The binder covered a largely hydrophobic, helical surface near the N-terminus of a bacterial serine O-acetyltransferase, an enzyme of cysteine biosynthesis. All structures and outcomes described here were computed, and none was measured.

Target sequence: MLVKIFFIIRGIYNSSLSRSLFYRLVNYFLYPIYRLIMWSYGSSIPIDSKIKGKLTLPHGLYGIFISRNAQIGTNVTILHHVTIGSVLDENSKLYGYPKIGDNVYIGAGAKVIGNVNIGSGARIGANCVVHVDVPPNCTIVAHAARIIENAK

Starting sequence of the 91-residue minibinder: DDDDDDDDDEEMEKFFKKLAKSEEYRKEKKKGPKSFEDVLNMMYIIMKEFAKFEGMSDKVIKKVEKFVEEKGGKLTLEELVELMRYMVENA

This is the structural model for those sequences.
């Protein structure tokens, strides 16, 4: 229900940007609801975030943070606890925001940080911290966990 | 952005003064919110009065009123958001 309402509100917002007479209706009534939904999921997805098309959320909105300036294509799947974050330090090599192509899969807990390009068809493994470009149709994963035998 | 904020504040003050005189608003306010459904109904009333204030046609308002009557005056959050969609699309 709330995830459906989230999508409906974003759709209304995007369709009303050129309709100045009722832009205030959106701001006074829909935006507070949108913020409450974000707050209830512990998430931050700015209502004006640049998501081009279909977005699939298999586990709803839980813990999803998307930077305002991040660009996200169509048919992207985002699991819970994903961060798509900007780097605001102009002195950083990663200064800027992520650009995510079409048909990308982003596994649970993944962090896509800074001025990186995620090629169309890419897959990002769970809990992977991505701070490099990922070529189209490639998969990036975190390091394998280590097994350490307990002392006797 | 004093100028933009000042104009919006003045317009909202005019709206709240007009809203305070609405019989439907006064009646619902007197009941007090006792449930989530009451909160949604109050939002509907305020939204409807705001749309009238902004010059929305009587035809659109009547369609919105008919929809709410058909629900027995008990809107879900999804239904309220769908009403807002209808109003924005027909502005």
């Amino acid at each position: 229900m709330l995830v459906k309402i989230f999508f409906i509100i974003r759709g209304i917002y995007n369709s009303s940007l050129s309709r100045s007479l009722f832009y205030r209706l959106v701001n006074y009534f829909l935006y507070p609801i949108y913020r409450l939904i974000m707050w209830s999921y512990g998430s931050s997805i700015p209502i004006d975030s640049k998501i081009k098309g279909k977005l699939t959320l298999p586990h709803g909105l839980y813990g999803i943070f998307i930077s305002r300036n991040a660009q996200i294509g169509t048919n992207v799947t985002i699991l819970h606890h994903v961060t798509i974050g900007s780097v605001l330090d102009e002195n950083s090599k990663l200064y800027g925001y992520p650009k995510i192509g079409d048909n990308v899969y982003i596994g649970a807990g993944a962090k896509v940080i800074g001025n990186v390009n995620i090629g169309s068809g890419a897959r990002i493994g769970a809990n992977c911290v991505v701070h490099v470009d990922v070529p189209p149709n490639c998969t990036i994963v975190a390091h394998a966990a280590r097994i350490i035998e307990n002392a006797k | 952005d004093d100028d933009d904020d000042d104009d919006d504040d003045e317009e909202m003050e005019k709206f709240f003064k007009k809203l305070a005189k609405s019989e439907e608003y006064r009646k619902e306010k007197k009941k007090g919110p006792k449930s989530f459904e009451d909160v949604l109904n109050m939002m509907y009333i305020i939204m409807k009065e705001f749309a009238k204030f902004e010059g929305m046609s009587d035809k659109v308002i009547k369609k919105v009123e008919k929809f709410v009557e058909e629900k027995g005056g008990k809107l879900t959050l999804e239904e309220l958001v769908e009403l807002m969609r209808y109003m924005v699309e027909n502005a």

Helices 3 and 5 of the binder faced the target's I5, I8, I12, F22, L25, F29, L30 and I33, with salt bridges to target K4 and R24. Each candidate carried mutations in the binder and was compared with the parent sequence, the best design up to that point.

## Candidate 1

Relative to the parent sequence, A91→Q was predicted to be about equivalent, and it was not kept. Alanine and glutamine both rested against target F22 from the binder's C-terminus, so the longer side chain apparently added little.

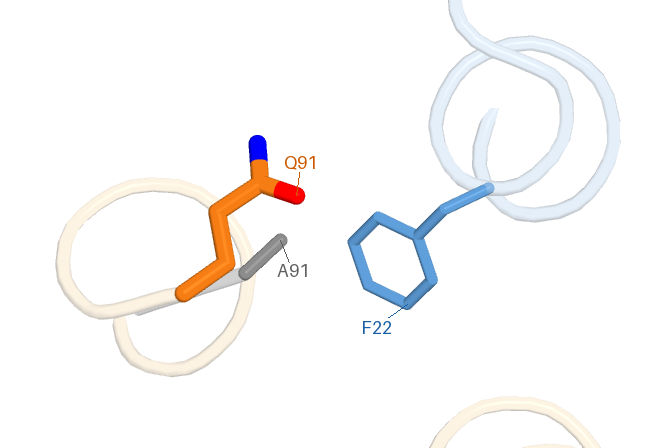
A91→Q beside target F22, with the old side chain gray, the new one orange and target residues blue. Throughout, dashed lines are the polar contacts of just the one model drawn; the text counts only contacts that most of the models share.

## Candidate 2

For M12→E/I46→V/E89→D, the prediction was poorer binding. The complex could not be placed reliably. Of these residues, only I46 in helix 3 had held a steady contact, with target F29. Valine may have reached that ring less well, although the mutations were not tested separately.

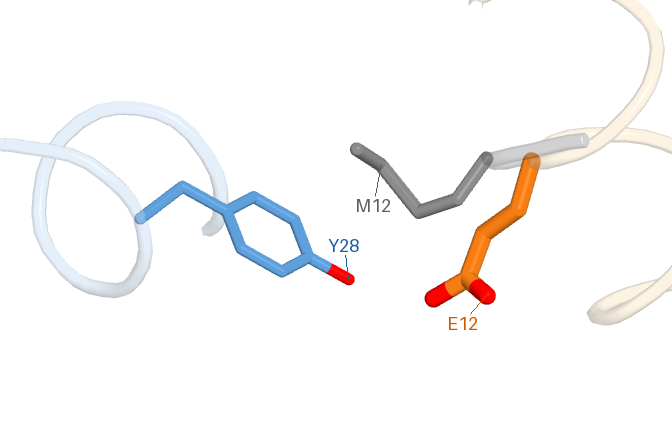
M12→E near target Y28, with the two designs superposed.

## Candidate 3

On this prediction, L77→M/E78→D/V88→G would make binding much weaker. No dependable binding mode emerged. In helix 5, L77 had contacted target I5 and I33, E78 had paired with target K4, and V88 had touched target I12. Aspartate shortens the acid's reach and glycine destabilizes helices, so either may have contributed.

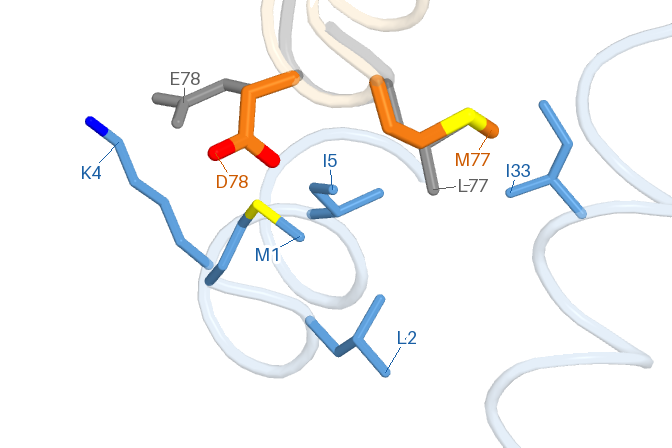
L77→M/E78→D near target K4, I5 and I33, with the two designs superposed.

## Candidate 4

E11→K/V39→Y/L80→F was predicted to outperform the parent sequence, which it replaced. In helix 1, E11 had only grazed target R24, whereas K11 lay against target L21. F80 reached target L30, where leucine had made no steady contact, while position 39 still had none. Binder M47 gained target L25, and V88 lost target I12. Broader nonpolar coverage plausibly explained the shared gain.

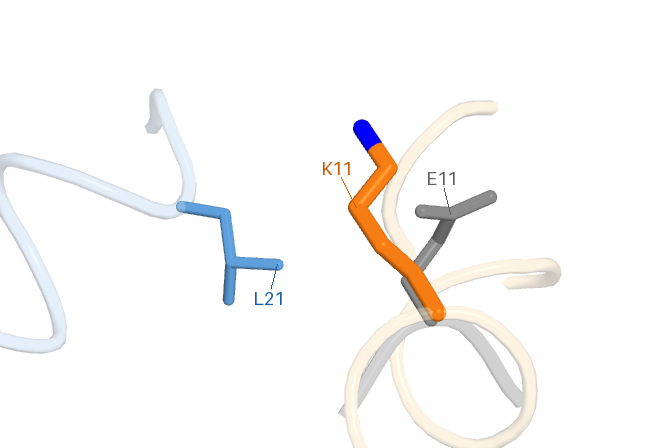
E11→K beside target L21, with the two designs superposed.

## Candidate 5

The result for F50→R/F80→M/M84→E was far poorer predicted binding. The binder's position became uncertain. F50 in helix 3 had covered target L21, F22 and L25, while F80 and M84 had met target L30. Placing charges against these nonpolar side chains was probably costly.

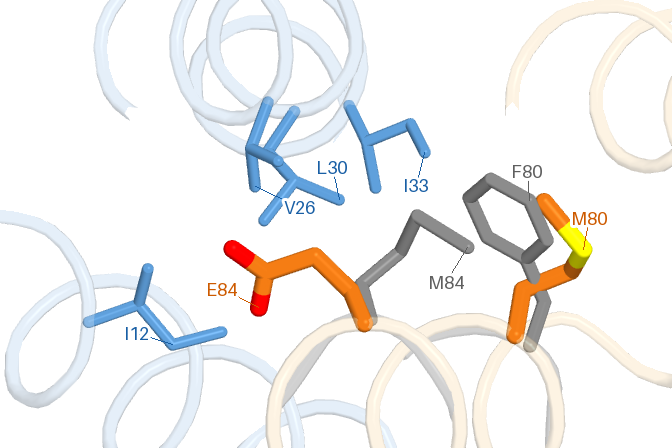
M84→E/F80→M near target I12, V26, L30 and I33, with the two designs superposed.

## Candidate 6

As modelled, M12→G/F50→V/L77→F would weaken binding considerably. No reliable arrangement was found. M12 had touched target L21, F50 had spanned target L21, F22 and L25, and L77 had met target I5 and I33. The smaller residues may have left gaps, and the new ring at 77 may have crowded its site.

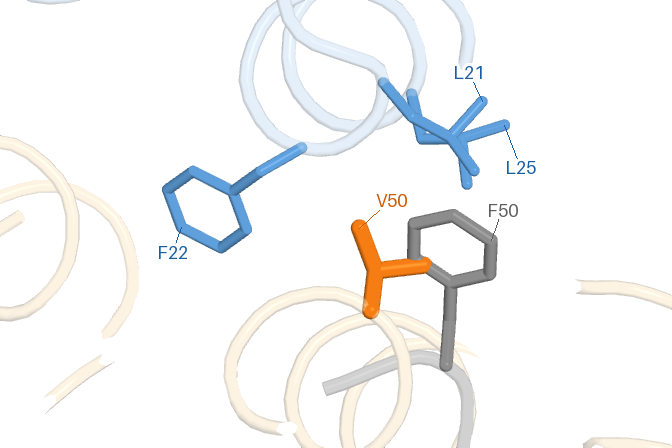
F50→V beside target L21, F22 and L25.

## Candidate 7

Against the parent sequence, E28→Q/N41→M/M43→G was predicted to be better, and it became the new parent. Positions 28 and 41 made no steady target contact before or after. M43 had lain against target F29, which glycine scarcely reached. Binder Y39 now contacted target F29 and I33 and hydrogen-bonded to the F29 backbone, while E78 and E82 lost packing against target K4 and I8, respectively. Removing the methionine may have made room for the tyrosine, one helical turn away, but that mutation was not isolated.

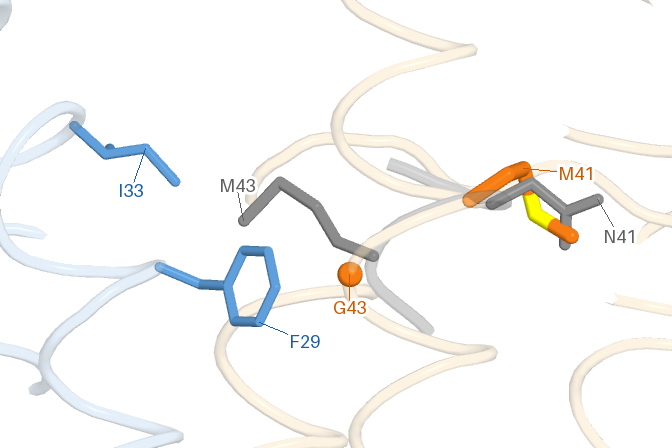
M43→G/N41→M near target F29 and I33.

## Candidate 8

V81→I left predicted binding essentially unaffected and was not retained. Isoleucine kept valine's contacts with target I5 and I8 and added I9. The gain may have been offset elsewhere, as binder F80 lost target L30, V88 lost target F22, and E82 lost its salt bridge to target K4.

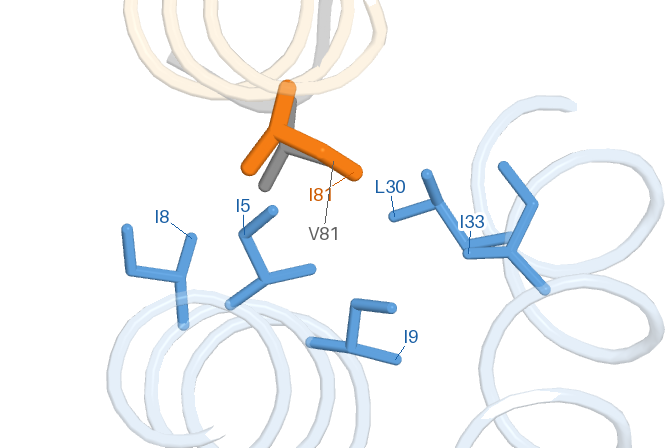
V81→I among target I5, I8, I9, L30 and I33.

## Candidate 9

Y39→K/V81→F/M84→V would, by prediction, make binding much weaker. The complex had no trustworthy geometry. Lysine removed the ring and hydroxyl with which Y39 had engaged target F29 and I33. Phenylalanine may have been too bulky beside target I5 and I8, and valine too short to replace M84 against target V26.

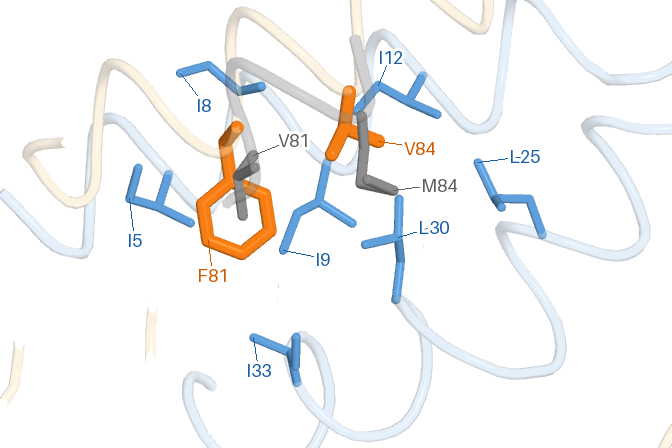
V81→F/M84→V near target I5, I8, I9 and L30.

## Candidate 10

A51→N/L77→I/F80→L was predicted to be far worse than the parent sequence. N51 retained target F22 and added a hydrogen bond to target R19. However, I77 kept target I5 but lost I33, and L80 lost phenylalanine's contacts with target L30 and I33. Binder F36, Y39 and L40 gained contacts, while M47 lost target L25 and F29 and M87 lost target F22. The additions apparently could not compensate for the lost central packing.

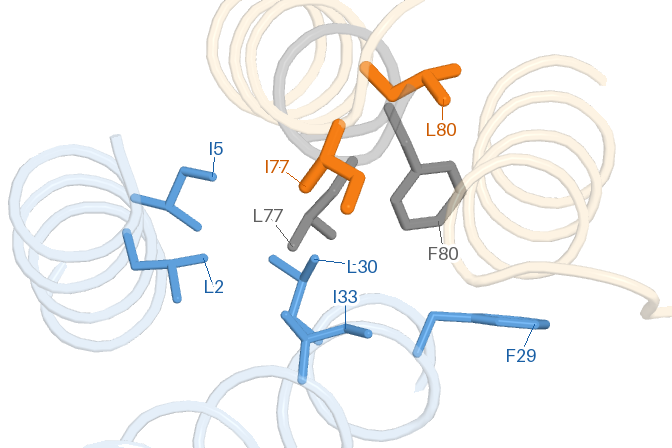
L77→I/F80→L near target I5, L30 and I33.

## Candidate 11

For K11→M/V81→A/E82→Q, the model indicated much poorer binding. It could not dock the binder with confidence. K11 had touched target L21, V81 had met target I5 and I8, and E82 had formed a salt bridge with target K4. Reduced bulk at 81 and the loss of charge at 82 could both have mattered.

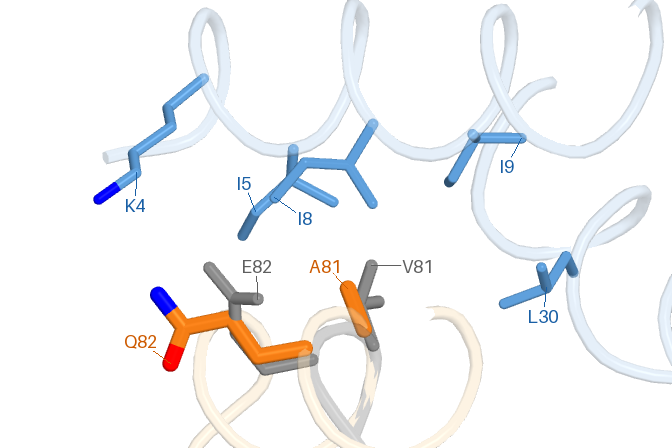
V81→A/E82→Q near target K4, I5 and I8.

## Candidate 12

On this prediction, P33→I/V88→K/A91→Q would greatly weaken binding. Binder position 33 stayed off the interface. V88 had contacted target F22, Y23 and V26, whereas lysine kept only Y23 and hydrogen-bonded to target S15. Q91 retained target F22 and hydrogen-bonded to target S20, while binder A51 lost F22. Because A91→Q had been neutral in an earlier parent, suspicion fell on the charge at 88 or the loss of the loop proline.

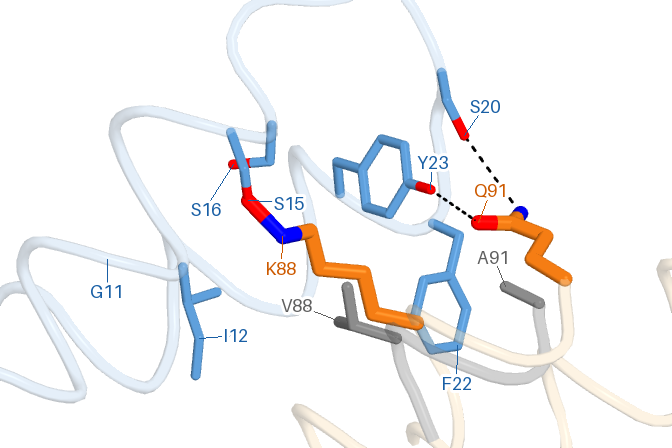
V88→K/A91→Q near target S15, S20, F22 and Y23.

## Candidate 13

Compared with the parent sequence, Y39→N/M47→Q/F50→L was predicted to be far worse. N39 lost the tyrosine's packing and backbone hydrogen bond. In helix 3, Q47 kept target F22 and L25 but lost V26 and F29, while L50 retained phenylalanine's partners. Binder D8 and K11 also lost target L21, and M87 lost target F22. Uncovering target F29 was a plausible contributor.

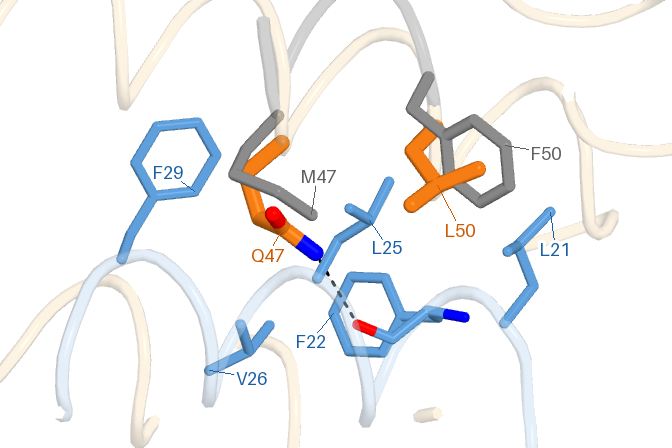
M47→Q/F50→L beside target L21, F22, L25, V26 and F29.

## Candidate 14

V81→A gave poorer predicted binding. Valine had touched target I5 and I8, but alanine reached only I5. Together with the neutral isoleucine result, this suggested that the site needed more nonpolar bulk than a methyl group.

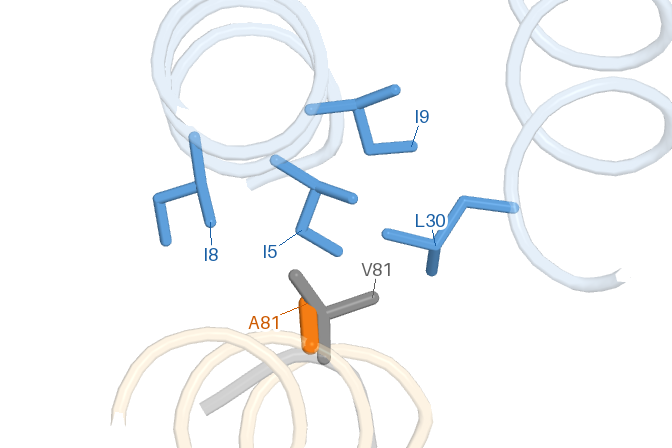
V81→A among target I5, I8, I9 and L30.

## Candidate 15

By this calculation, Y39→F/L40→F/V81→E would make binding far weaker. No convincing placement was obtained. F39 lacked the hydroxyl for bonding to the target F29 backbone, and F40 added bulk where leucine had just brushed target I33. E81 put a charge where valine had met target I5 and I8, probably a substantial penalty.

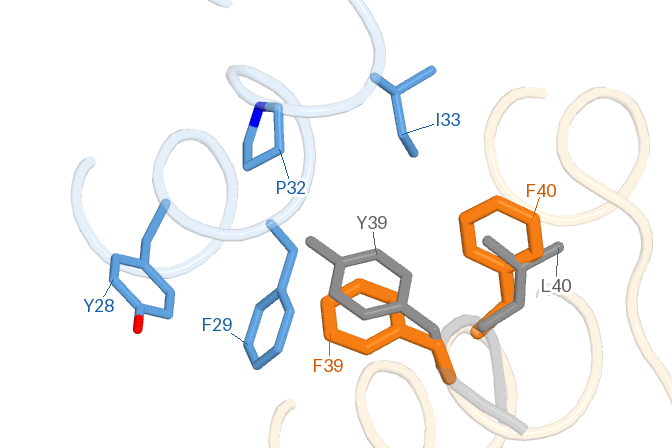
Y39→F/L40→F near target Y28, F29, P32 and I33, with the two designs superposed.

## Candidate 16

A91→P was predicted to be worse than the parent sequence. Proline lost alanine's contact with target F22, and binder A51 lost the same ring. Since glutamine had been tolerated here, backbone restriction seemed a likelier cause than size.

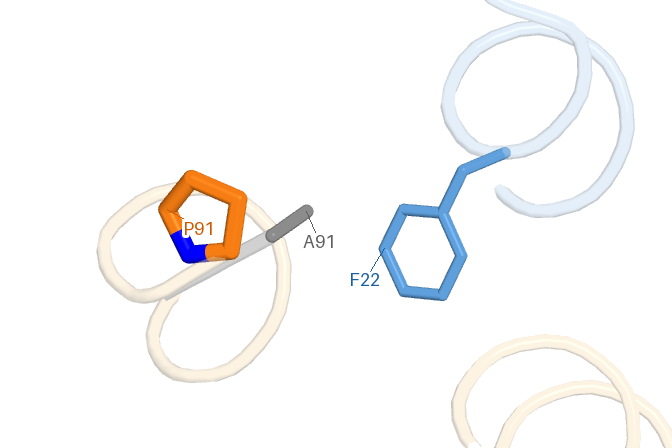
A91→P near target F22.

## Candidate 17

The outcome for D8→I/R85→L/V88→F was much poorer predicted binding. In helix 1, isoleucine kept target L21 but lost the salt bridge from D8 to target R24. L85 retained arginine's contacts with target I8 and I12. F88 kept target F22 but exchanged Y23 and V26 for I12 and S16. Binder A51 and M87 lost target F22, and Y39 lost its packing on target F29. The missing ion pair or displacement by the larger ring may have been responsible.

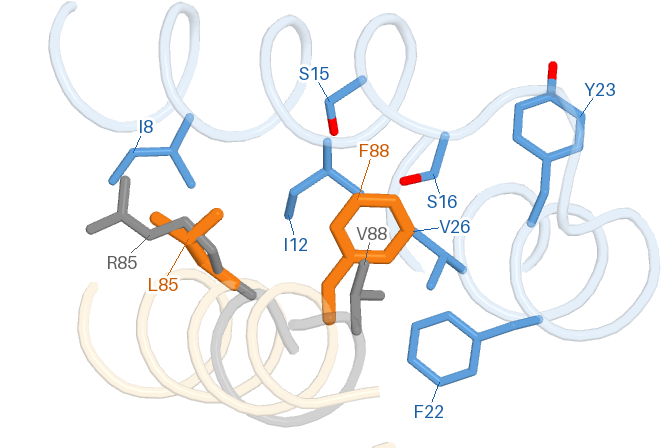
V88→F/R85→L near target I8, I12, S16, F22, Y23 and V26.

## Candidate 18

On this prediction, M47→T would make binding much stronger, and it was adopted. Threonine kept methionine's contacts with target L25, V26 and F29 but gave up F22. Binder I46 gained target L25 and E78 gained target M1, while V88 lost target F22. The compact, branched side chain may have let helix 3 seat more closely, which the longer glutamine of candidate 13 would not have done. The contacts alone did not explain the size of the gain.

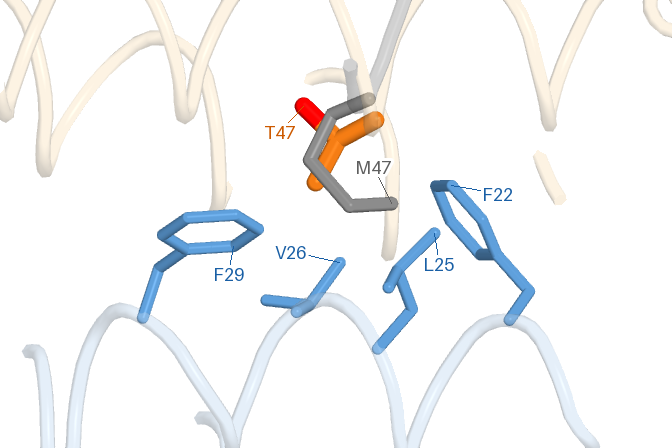
M47→T beside target F22, L25, V26 and F29.

## Final design

Candidate 18 was the best overall, carrying E11→K/E28→Q/V39→Y/N41→M/M43→G/M47→T/L80→F. It was predicted to bind far better than the starting design, with a confidently modelled interface.

Final sequence: DDDDDDDDDEKMEKFFKKLAKSEEYRKQKKKGPKSFEDYLMMGYIITKEFAKFEGMSDKVIKKVEKFVEEKGGKLTLEEFVELMRYMVENA

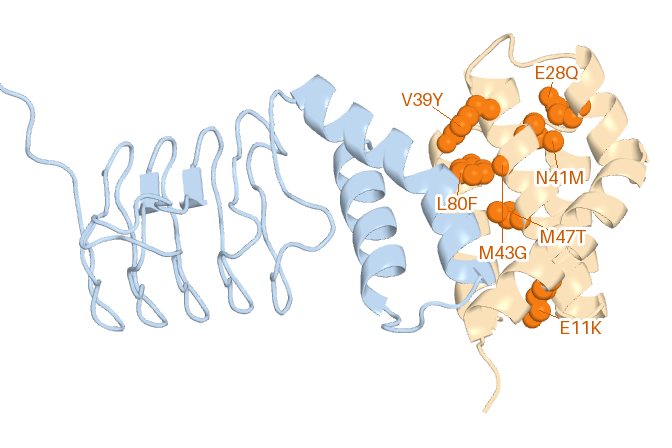
The final complex, with the target pale blue, the binder pale orange and side chains that differ from the start as orange spheres.

## What the predictions favored

The predictions favored close nonpolar packing, with charges at the rim. In binder helix 3, they favored compact T47 against target L25, V26 and F29, flanked by I46 and aromatic F50. Y39, with glycine nearby at 43, supplied both a ring and a hydrogen bond at target F29. In helix 5, they favored L77 and F80 over target I5, L30 and I33, valine or isoleucine at 81, and nonpolar M84 and V88 near target V26. At the edges, binder K11 and M12 covered target L21, D8 paired with target R24, and E78 and E82 paired with target K4.

Single mutations argued against alanine at binder position 81 and proline at 91. Combined mutations argued, less specifically, against charges at 50, 81, 84 or 88, extra aromatic bulk at 77, 81 or 88, smaller residues at 50 or 80, and replacing Y39. New hydrogen bonds at the periphery did not rescue predicted binding when nonpolar packing was lost.